# Substitutions in a minibinder against a DUF2325 domain-containing protein

The target was a DUF2325 domain-containing protein from Sporomusaceae.

Target sequence: MSIMIVGGDSLGAINKELLSLGAEEILHVDGRKSGKNARLCIPERIALVLVFTDYVNHNTAKLVKRLSKLNGVSYLFAKRSWTSLEGHGVRRYFPVAAPESKGGSL

Starting binder sequence: GIKEFINLMQDAIAEMLDEIKGNKSPEVKRAFNEFLDVLMAHYREFLKLKKIKDKKERDKALDKLSKSFRKAMKKEIKKAKKLMKKLANQ

Here is the predicted structure of the unmutated complex.
Amino acid sequence: MSIMIVGGDSLGAINKELLSLGAEEILHVDGRKSGKNARLCIPERIALVLVFTDYVNHNTAKLVKRLSKLNGVSYLFAKRSWTSLEGHGVRRYFPVAAPESKGGSL
Amino acid sequence: GIKEFINLMQDAIAEMLDEIKGNKSPEVKRAFNEFLDVLMAHYREFLKLKKIKDKKERDKALDKLSKSFRKAMKKEIKKAKKLMKKLANQ
């Protein structure tokens, strides 16, 4: 599953958490920079767009929302923290992560 | 073709964002919304033209769209530059 992240300067632990959920690729785009780093076209392989609202200006957020809607790609707006992503339901976009028989199921 | 249009779109977006630099005045917000309307109209057409199966027909249509997009974005960016100069003179 490929994820596009807009904003956040540095992802910190969020990168690890997304990979643990089943993300295979994370395309990180800086939501505040201009020039070629403003890669706001959404590749067809992207299944989820995450926008860190505390790291993007309003214009960039509006653009990403419109692009996501036109491409039919799921998008999620949250603060840059794992707690905020969980609170906005990020886990729902990944297949159910059943333990692979390591510790048993509940 | 497809790659040319995507590059043009990314360039136009980058240039517009650089021009307005997060200015929050109502005039700049309105200008950005107008830019978005024009950009989304062309991007919507691009998504339709991508689906054309015949390569020659698709490339011809995309070249026409790219020319229209370049002209439209040049106009929108010129409007933003004028607005930013006007605001800077205050």

All structures and effects on binding were computed predictions, not measurements.

## 1. Position 33

For the asparagine 33 to aspartate variant, the interface was predicted to bind better. In the binder's second helix, a hydrogen bond to target Lys62 became a salt bridge, although binder Ile6 stopped packing against target Cys41. A negative charge probably suited the lysine better than a neutral amide. This variant became the reference.

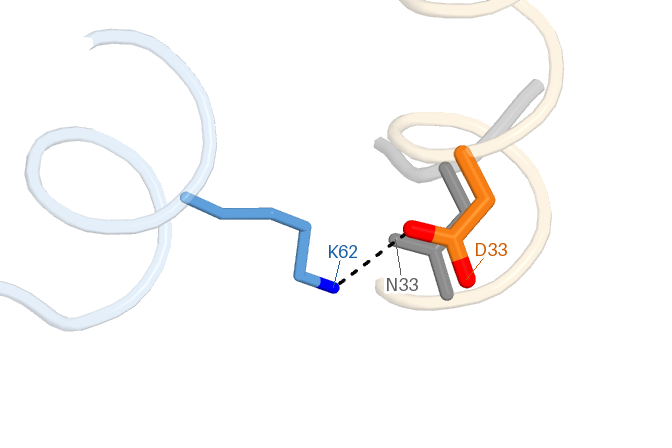
Asparagine 33 to aspartate beside target Lys62, with the old side chain gray, the new one orange and target residues blue. Throughout, dashed lines are the polar contacts of just the one model drawn; a bond that most other predictions lack is treated as absent in the text.

## 2. Positions 18, 40 and 43

Aspartate 18 to glutamate, methionine 40 to valine and tyrosine 43 to alanine greatly impaired predicted binding. No reliable complex emerged, and the reference stood. Binder Asp18 had touched target Ser34, Met40 had covered target Arg66, Leu67 and Leu70, and Tyr43 had met target Leu67, Leu70 and Asn71. Shortening the latter two side chains may have exposed the leucines.

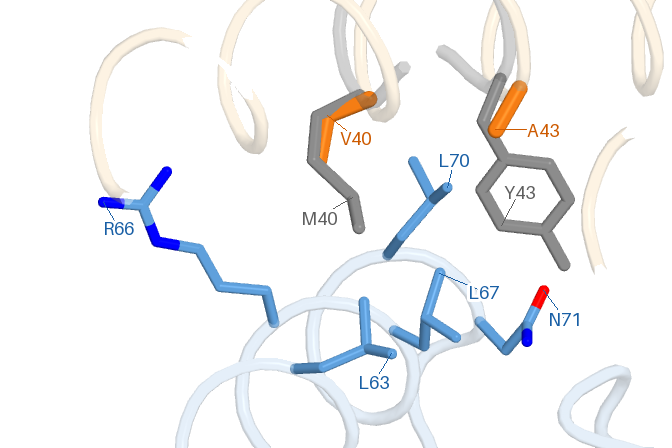
Methionine 40 to valine and tyrosine 43 to alanine, with target Leu67, Leu70 and Asn71.

## 3. Positions 10, 40 and 47

Glutamine 10 to asparagine, methionine 40 to phenylalanine and leucine 47 to aspartate gave a large loss of predicted affinity and were discarded. The binder could not be placed reliably. Its Gln10 had rested against target Cys41, and both Met40 and Leu47 against target Leu70. A rigid ring or a charge may have fitted poorly beside that leucine, but neither was tested alone.

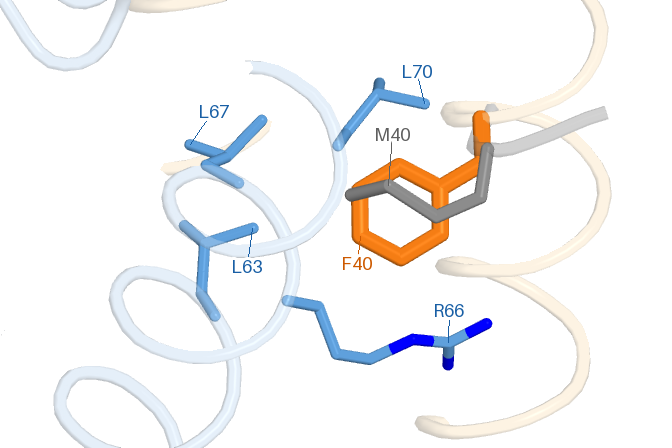
Methionine 40 to phenylalanine, with target Leu63, Arg66, Leu67 and Leu70.

## 4. Position 9

After methionine 9 to arginine, predicted affinity was sharply reduced. In the binder's first helix, Met9 had packed against Cys41 in a target loop. Exchanging that nonpolar contact for a charged group may have been costly in this sequence, though no dependable arrangement was available to inspect. Methionine remained in the reference.

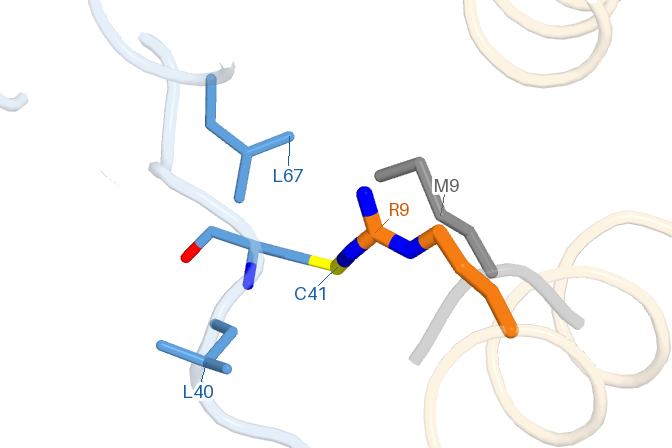
Methionine 9 to arginine, with target Leu40, Cys41 and Leu67.

## 5. Positions 32, 36 and 37

Phenylalanine 32 to tyrosine, leucine 36 to tyrosine and aspartate 37 to glutamate made modelled binding much weaker. Binder Phe32 had lain against target Asn59, Leu36 against target Lys62, Leu63 and Arg66, and Asp37 had formed a salt bridge with that arginine. All three replacements were larger, so crowding was possible, but their placement was too uncertain to tell. The set was rejected.

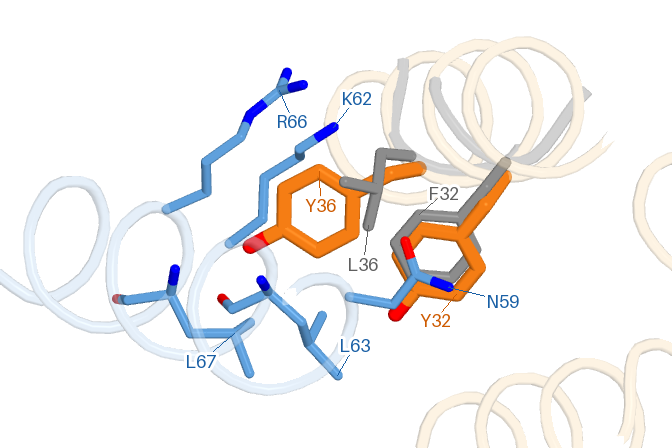
Leucine 36 and phenylalanine 32 to tyrosine, overlaid on the earlier pose, with target Asn59, Lys62, Leu63 and Arg66.

## 6. Positions 32, 40 and 44

When phenylalanine 32 to methionine, methionine 40 to isoleucine and arginine 44 to tyrosine were introduced, the predicted result was severe impairment. No credible complex formed, and the reference was retained. Binder Arg44 had only grazed target Leu70, so disturbed packing at positions 32 and 40 was a plausible, unconfirmed cause.

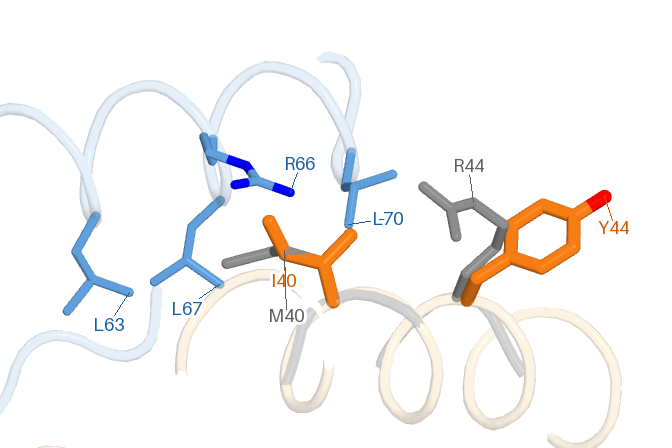
Methionine 40 to isoleucine and arginine 44 to tyrosine, overlaid on the earlier pose, with target Arg66, Leu67 and Leu70.

## 7. Position 39

For the leucine 39 to phenylalanine variant, the interface was predicted to bind about as well as before. Binder Leu39 had only brushed target Leu63, whereas the ring reached target Leu40, as did binder Gln10 and Tyr43. The salt bridge from binder Lys50 to target Glu44 disappeared, perhaps offsetting these gains. The substitution was not adopted.

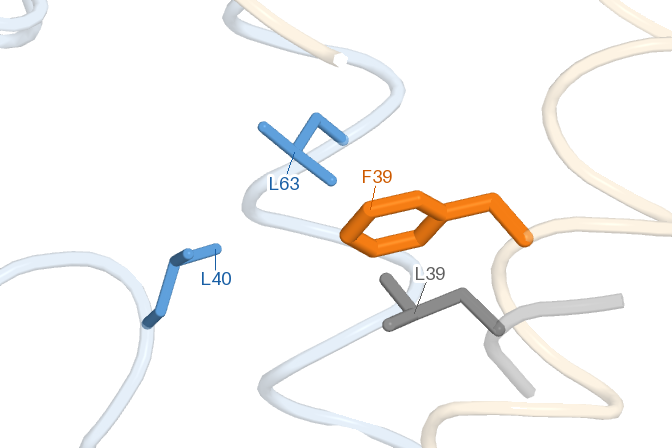
Leucine 39 to phenylalanine, with target Leu40 and Leu63.

## 8. Positions 11, 33 and 40

Aspartate 11 to alanine, aspartate 33 to asparagine and methionine 40 to isoleucine impaired predicted binding and were not kept. Binder position 11 made no stable contact in either form. The salt bridge to target Lys62 reverted to a hydrogen bond, and the shorter, branched Ile40 missed target Leu67. Either loss may have outweighed a new contact between binder Gln10 and target Arg39.

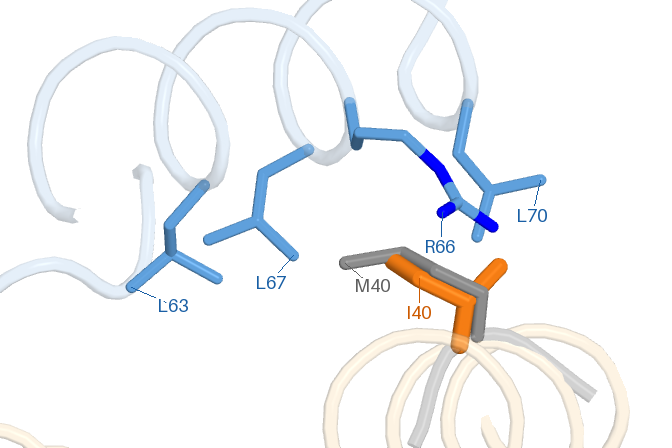
Methionine 40 to isoleucine, with target Arg66, Leu67 and Leu70.

## 9. Positions 10, 24 and 50

Glutamine 10 to tyrosine, lysine 24 to alanine and lysine 50 to arginine produced a large predicted affinity loss, with no trustworthy binding geometry. Binder Lys24, in a loop, had made no lasting contact, and Arg50 preserved the charge that had paired with target Glu44. Suspicion therefore fell on the bulky tyrosine near target Cys41. The reference stood.

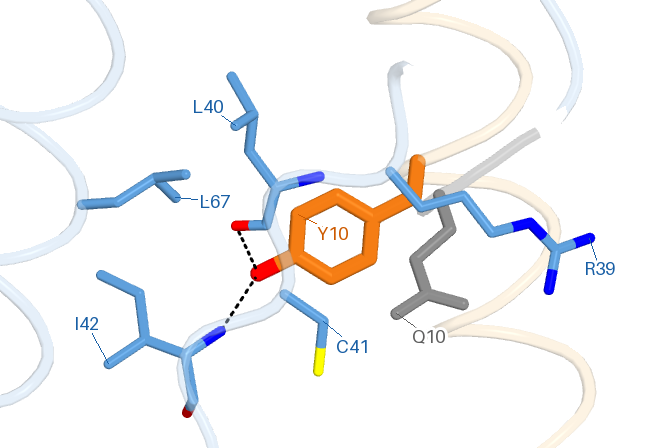
Glutamine 10 to tyrosine, with target Arg39, Leu40 and Cys41.

## 10. Position 10

Following glutamine 10 to valine, computed affinity was greatly reduced. The contact with target Cys41 gave way to an unresolved interface. Valine is branched and lacks an amide, which may have suited this target loop poorly. Glutamine was retained.

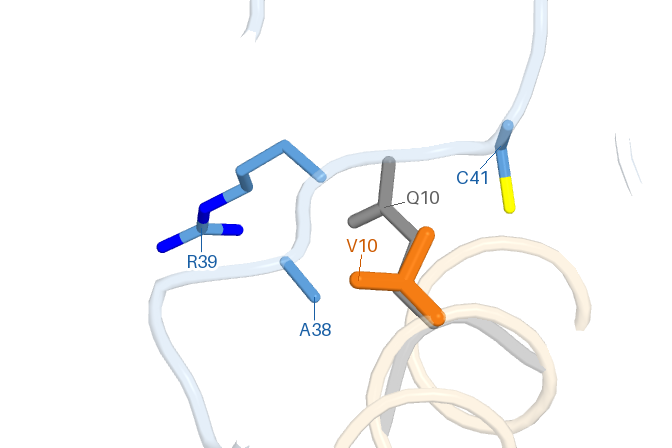
Glutamine 10 to valine, overlaid on the earlier pose, with target Ala38, Arg39 and Cys41.

## 11. Positions 6, 10 and 36

Isoleucine 6 to methionine, glutamine 10 to glutamate and leucine 36 to phenylalanine made predicted binding far weaker. No convincing complex remained, and the variant was dropped. Binder Ile6 had scarcely reached target Cys41. Likelier causes were the new charge beside that cysteine or an aromatic ring where Leu36 had fitted among target Lys62, Leu63 and Arg66.

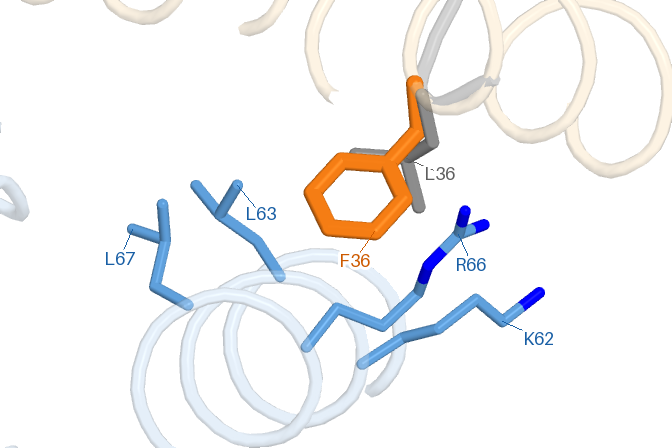
Leucine 36 to phenylalanine, overlaid on the earlier pose, with target Lys62, Leu63 and Arg66.

## 12. Position 32

With phenylalanine 32 to tyrosine introduced alone, the prediction was improved binding. The ring kept its contact with target Asn59, gained one with target Lys62, and hydrogen-bonded to the Asn59 backbone, presumably through its added hydroxyl. This suggested that the loss in variant 5 had involved the accompanying substitutions. The variant became the reference.

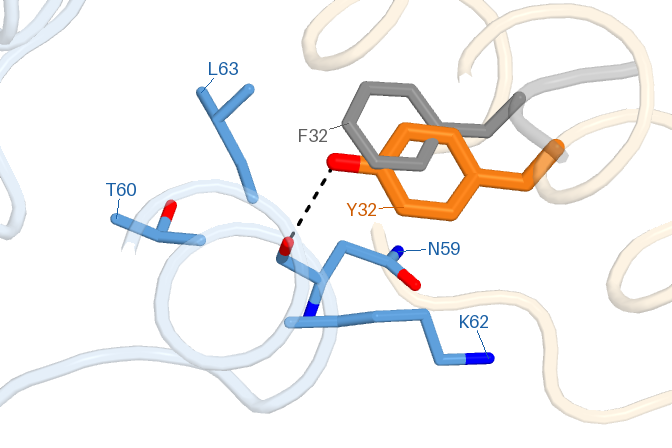
Phenylalanine 32 to tyrosine, with target Asn59 and Lys62.

## 13. Positions 33, 36 and 40

For the variant combining aspartate 33 to glycine, leucine 36 to methionine and methionine 40 to glutamate, the interface was predicted to bind worse. Glycine gave up salt bridges to target Lys62 and Arg66, while Met36 preserved leucine's contacts. Binder Glu40 paired with target Arg66 and touched Leu70 but left Leu67. Binder Tyr32 and Arg44 also lost packing. The new salt bridge apparently did not compensate, and the reference stood.

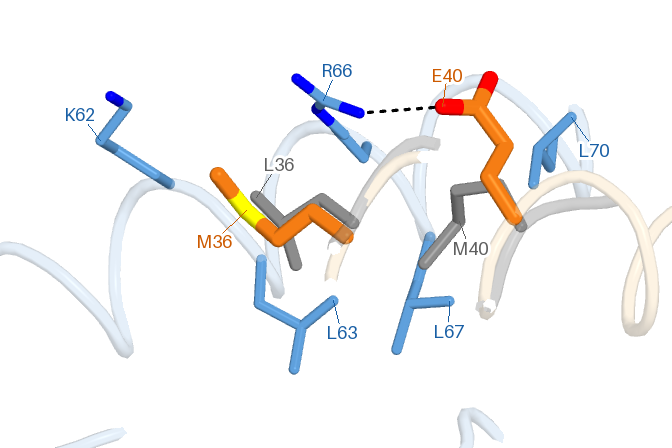
Leucine 36 to methionine and methionine 40 to glutamate, with target Lys62, Arg66, Leu67 and Leu70.

## 14. Positions 17, 22 and 37

Leucine 17 to glutamate, glycine 22 to glutamine and aspartate 37 to lysine severely impaired modelled binding. Binder Gln22 reached target Asn57, but Glu17 only skimmed target Asn59, where leucine had packed. Charge reversal at position 37 removed the salt bridge to target Arg66 and may have introduced repulsion. Binder Arg44 also left target Leu70. None of the substitutions was kept.

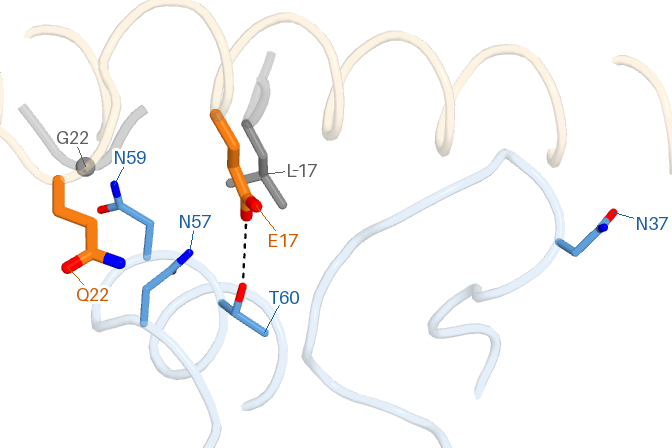
Leucine 17 to glutamate and glycine 22 to glutamine, with target Asn57, Asn59 and Thr60.

## 15. Position 43

Tyrosine 43 to isoleucine led to a large loss of predicted affinity, leaving the binder without a reliable position. The tyrosine had covered target Leu67, Leu70 and Asn71 and hydrogen-bonded to the last. Isoleucine, like alanine earlier, probably lacked the necessary reach and flat surface. Tyrosine stayed.

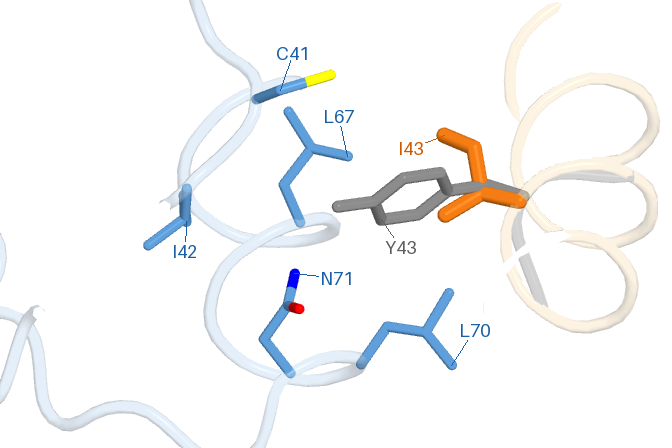
Tyrosine 43 to isoleucine, overlaid on the earlier pose, with target Leu67, Leu70 and Asn71.

## 16. Positions 9, 10 and 29

After methionine 9 to arginine, glutamine 10 to asparagine and lysine 29 to glutamine, predicted affinity was improved, and this variant became the reference. Binder Arg9 traded packing against target Cys41 for hydrogen bonds to the backbone of target Ala38 and Leu40. Binder Asn10 stayed against target Arg39 but lost glutamine's bond to the Ala38 backbone. Where Lys29 had made no stable contact, binder Gln29 hydrogen-bonded to target His58, Asn59 and Lys62.

Binder Ile13, Ile20 and Asp33 gained packing, while Leu36 left target Leu63, Tyr43 lost its hydrogen bond to target Asn71, and Lys50 lost its salt bridge. The new polar contacts plausibly outweighed these losses. Since Arg9 alone had been strongly unfavorable in an earlier reference, its effect appeared to depend on context, and no single substitution could be credited.

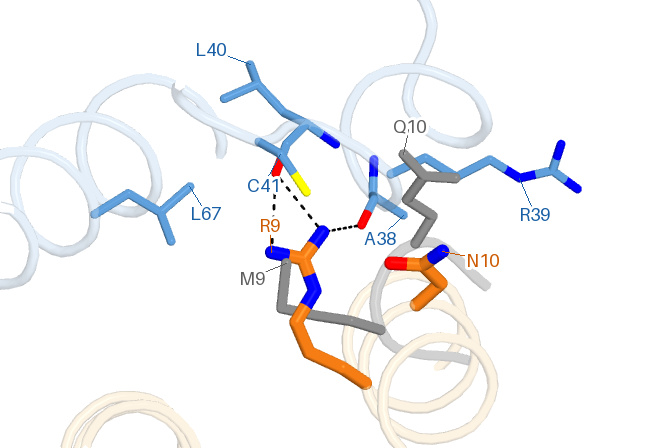
Glutamine 10 to asparagine and methionine 9 to arginine, with target Ala38, Arg39, Leu40 and Cys41.

## 17. Position 40

Methionine 40 to alanine made predicted binding much weaker, with no dependable complex. A methyl group probably could not span target Arg66, Leu67 and Leu70 as the long, flexible methionine had. The reference was retained.

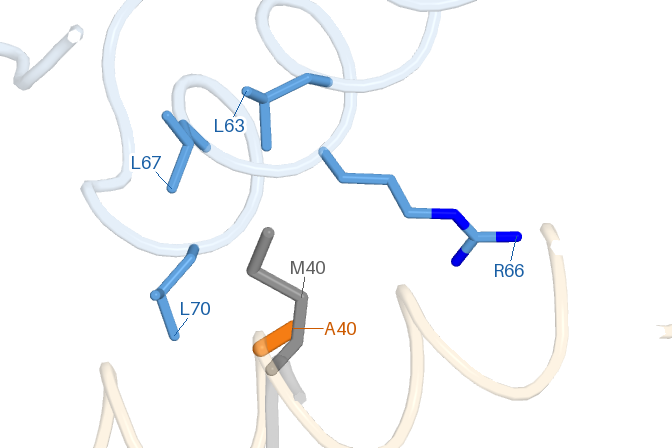
Methionine 40 to alanine, with target Arg66, Leu67 and Leu70.

## Best design and predicted preferences

Variant 16 was best overall, carrying Arg9, Asn10, Gln29, Tyr32 and Asp33. Its interface was modelled with confidence, and its predicted binding far exceeded that of the starting design.

Final binder sequence: GIKEFINLRNDAIAEMLDEIKGNKSPEVQRAYDEFLDVLMAHYREFLKLKKIKDKKERDKALDKLSKSFRKAMKKEIKKAKKLMKKLANQ

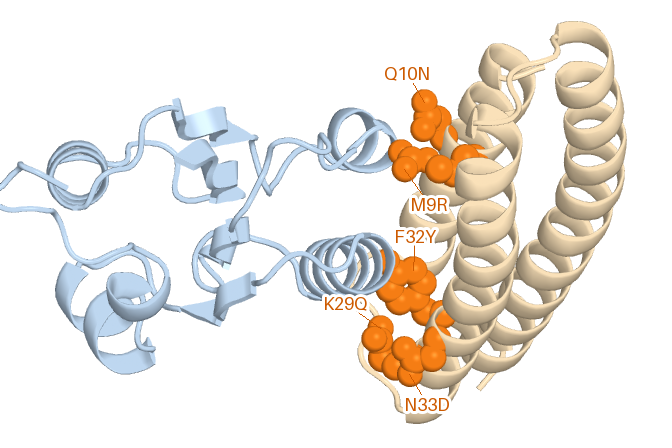
The final complex, with the target pale blue, the binder pale orange and side chains differing from the start as orange spheres.

The predictions favored a binder whose second helix matched the changing chemistry of the target surface from His58 to Asn71. Binder Gln29 and Tyr32 supplied hydrogen bonds around target Asn59, with Leu17 and Ile20 packing alongside. Acidic side chains at binder positions 33 and 37 paired with target Lys62 and Arg66, and Leu36 lay against both. Target Leu67 and Leu70 favored a long, flexible nonpolar residue at binder position 40 and an aromatic one at 43, supported by Arg44 and Leu47. On the first helix, Ile13 packed against target Ala38 and Leu63, while Arg9 and Asn10 engaged target residues 38 to 40 and were favorable only in the variant that also had Gln29.

The clearest substitutions to avoid, each tested alone, were alanine at binder position 40, isoleucine at 43 and valine at 10, along with arginine at 9 without its partners. Combined variants argued less directly against other replacements of Met40, aromatic rings at 36, and removing the negative charge at 33 or 37.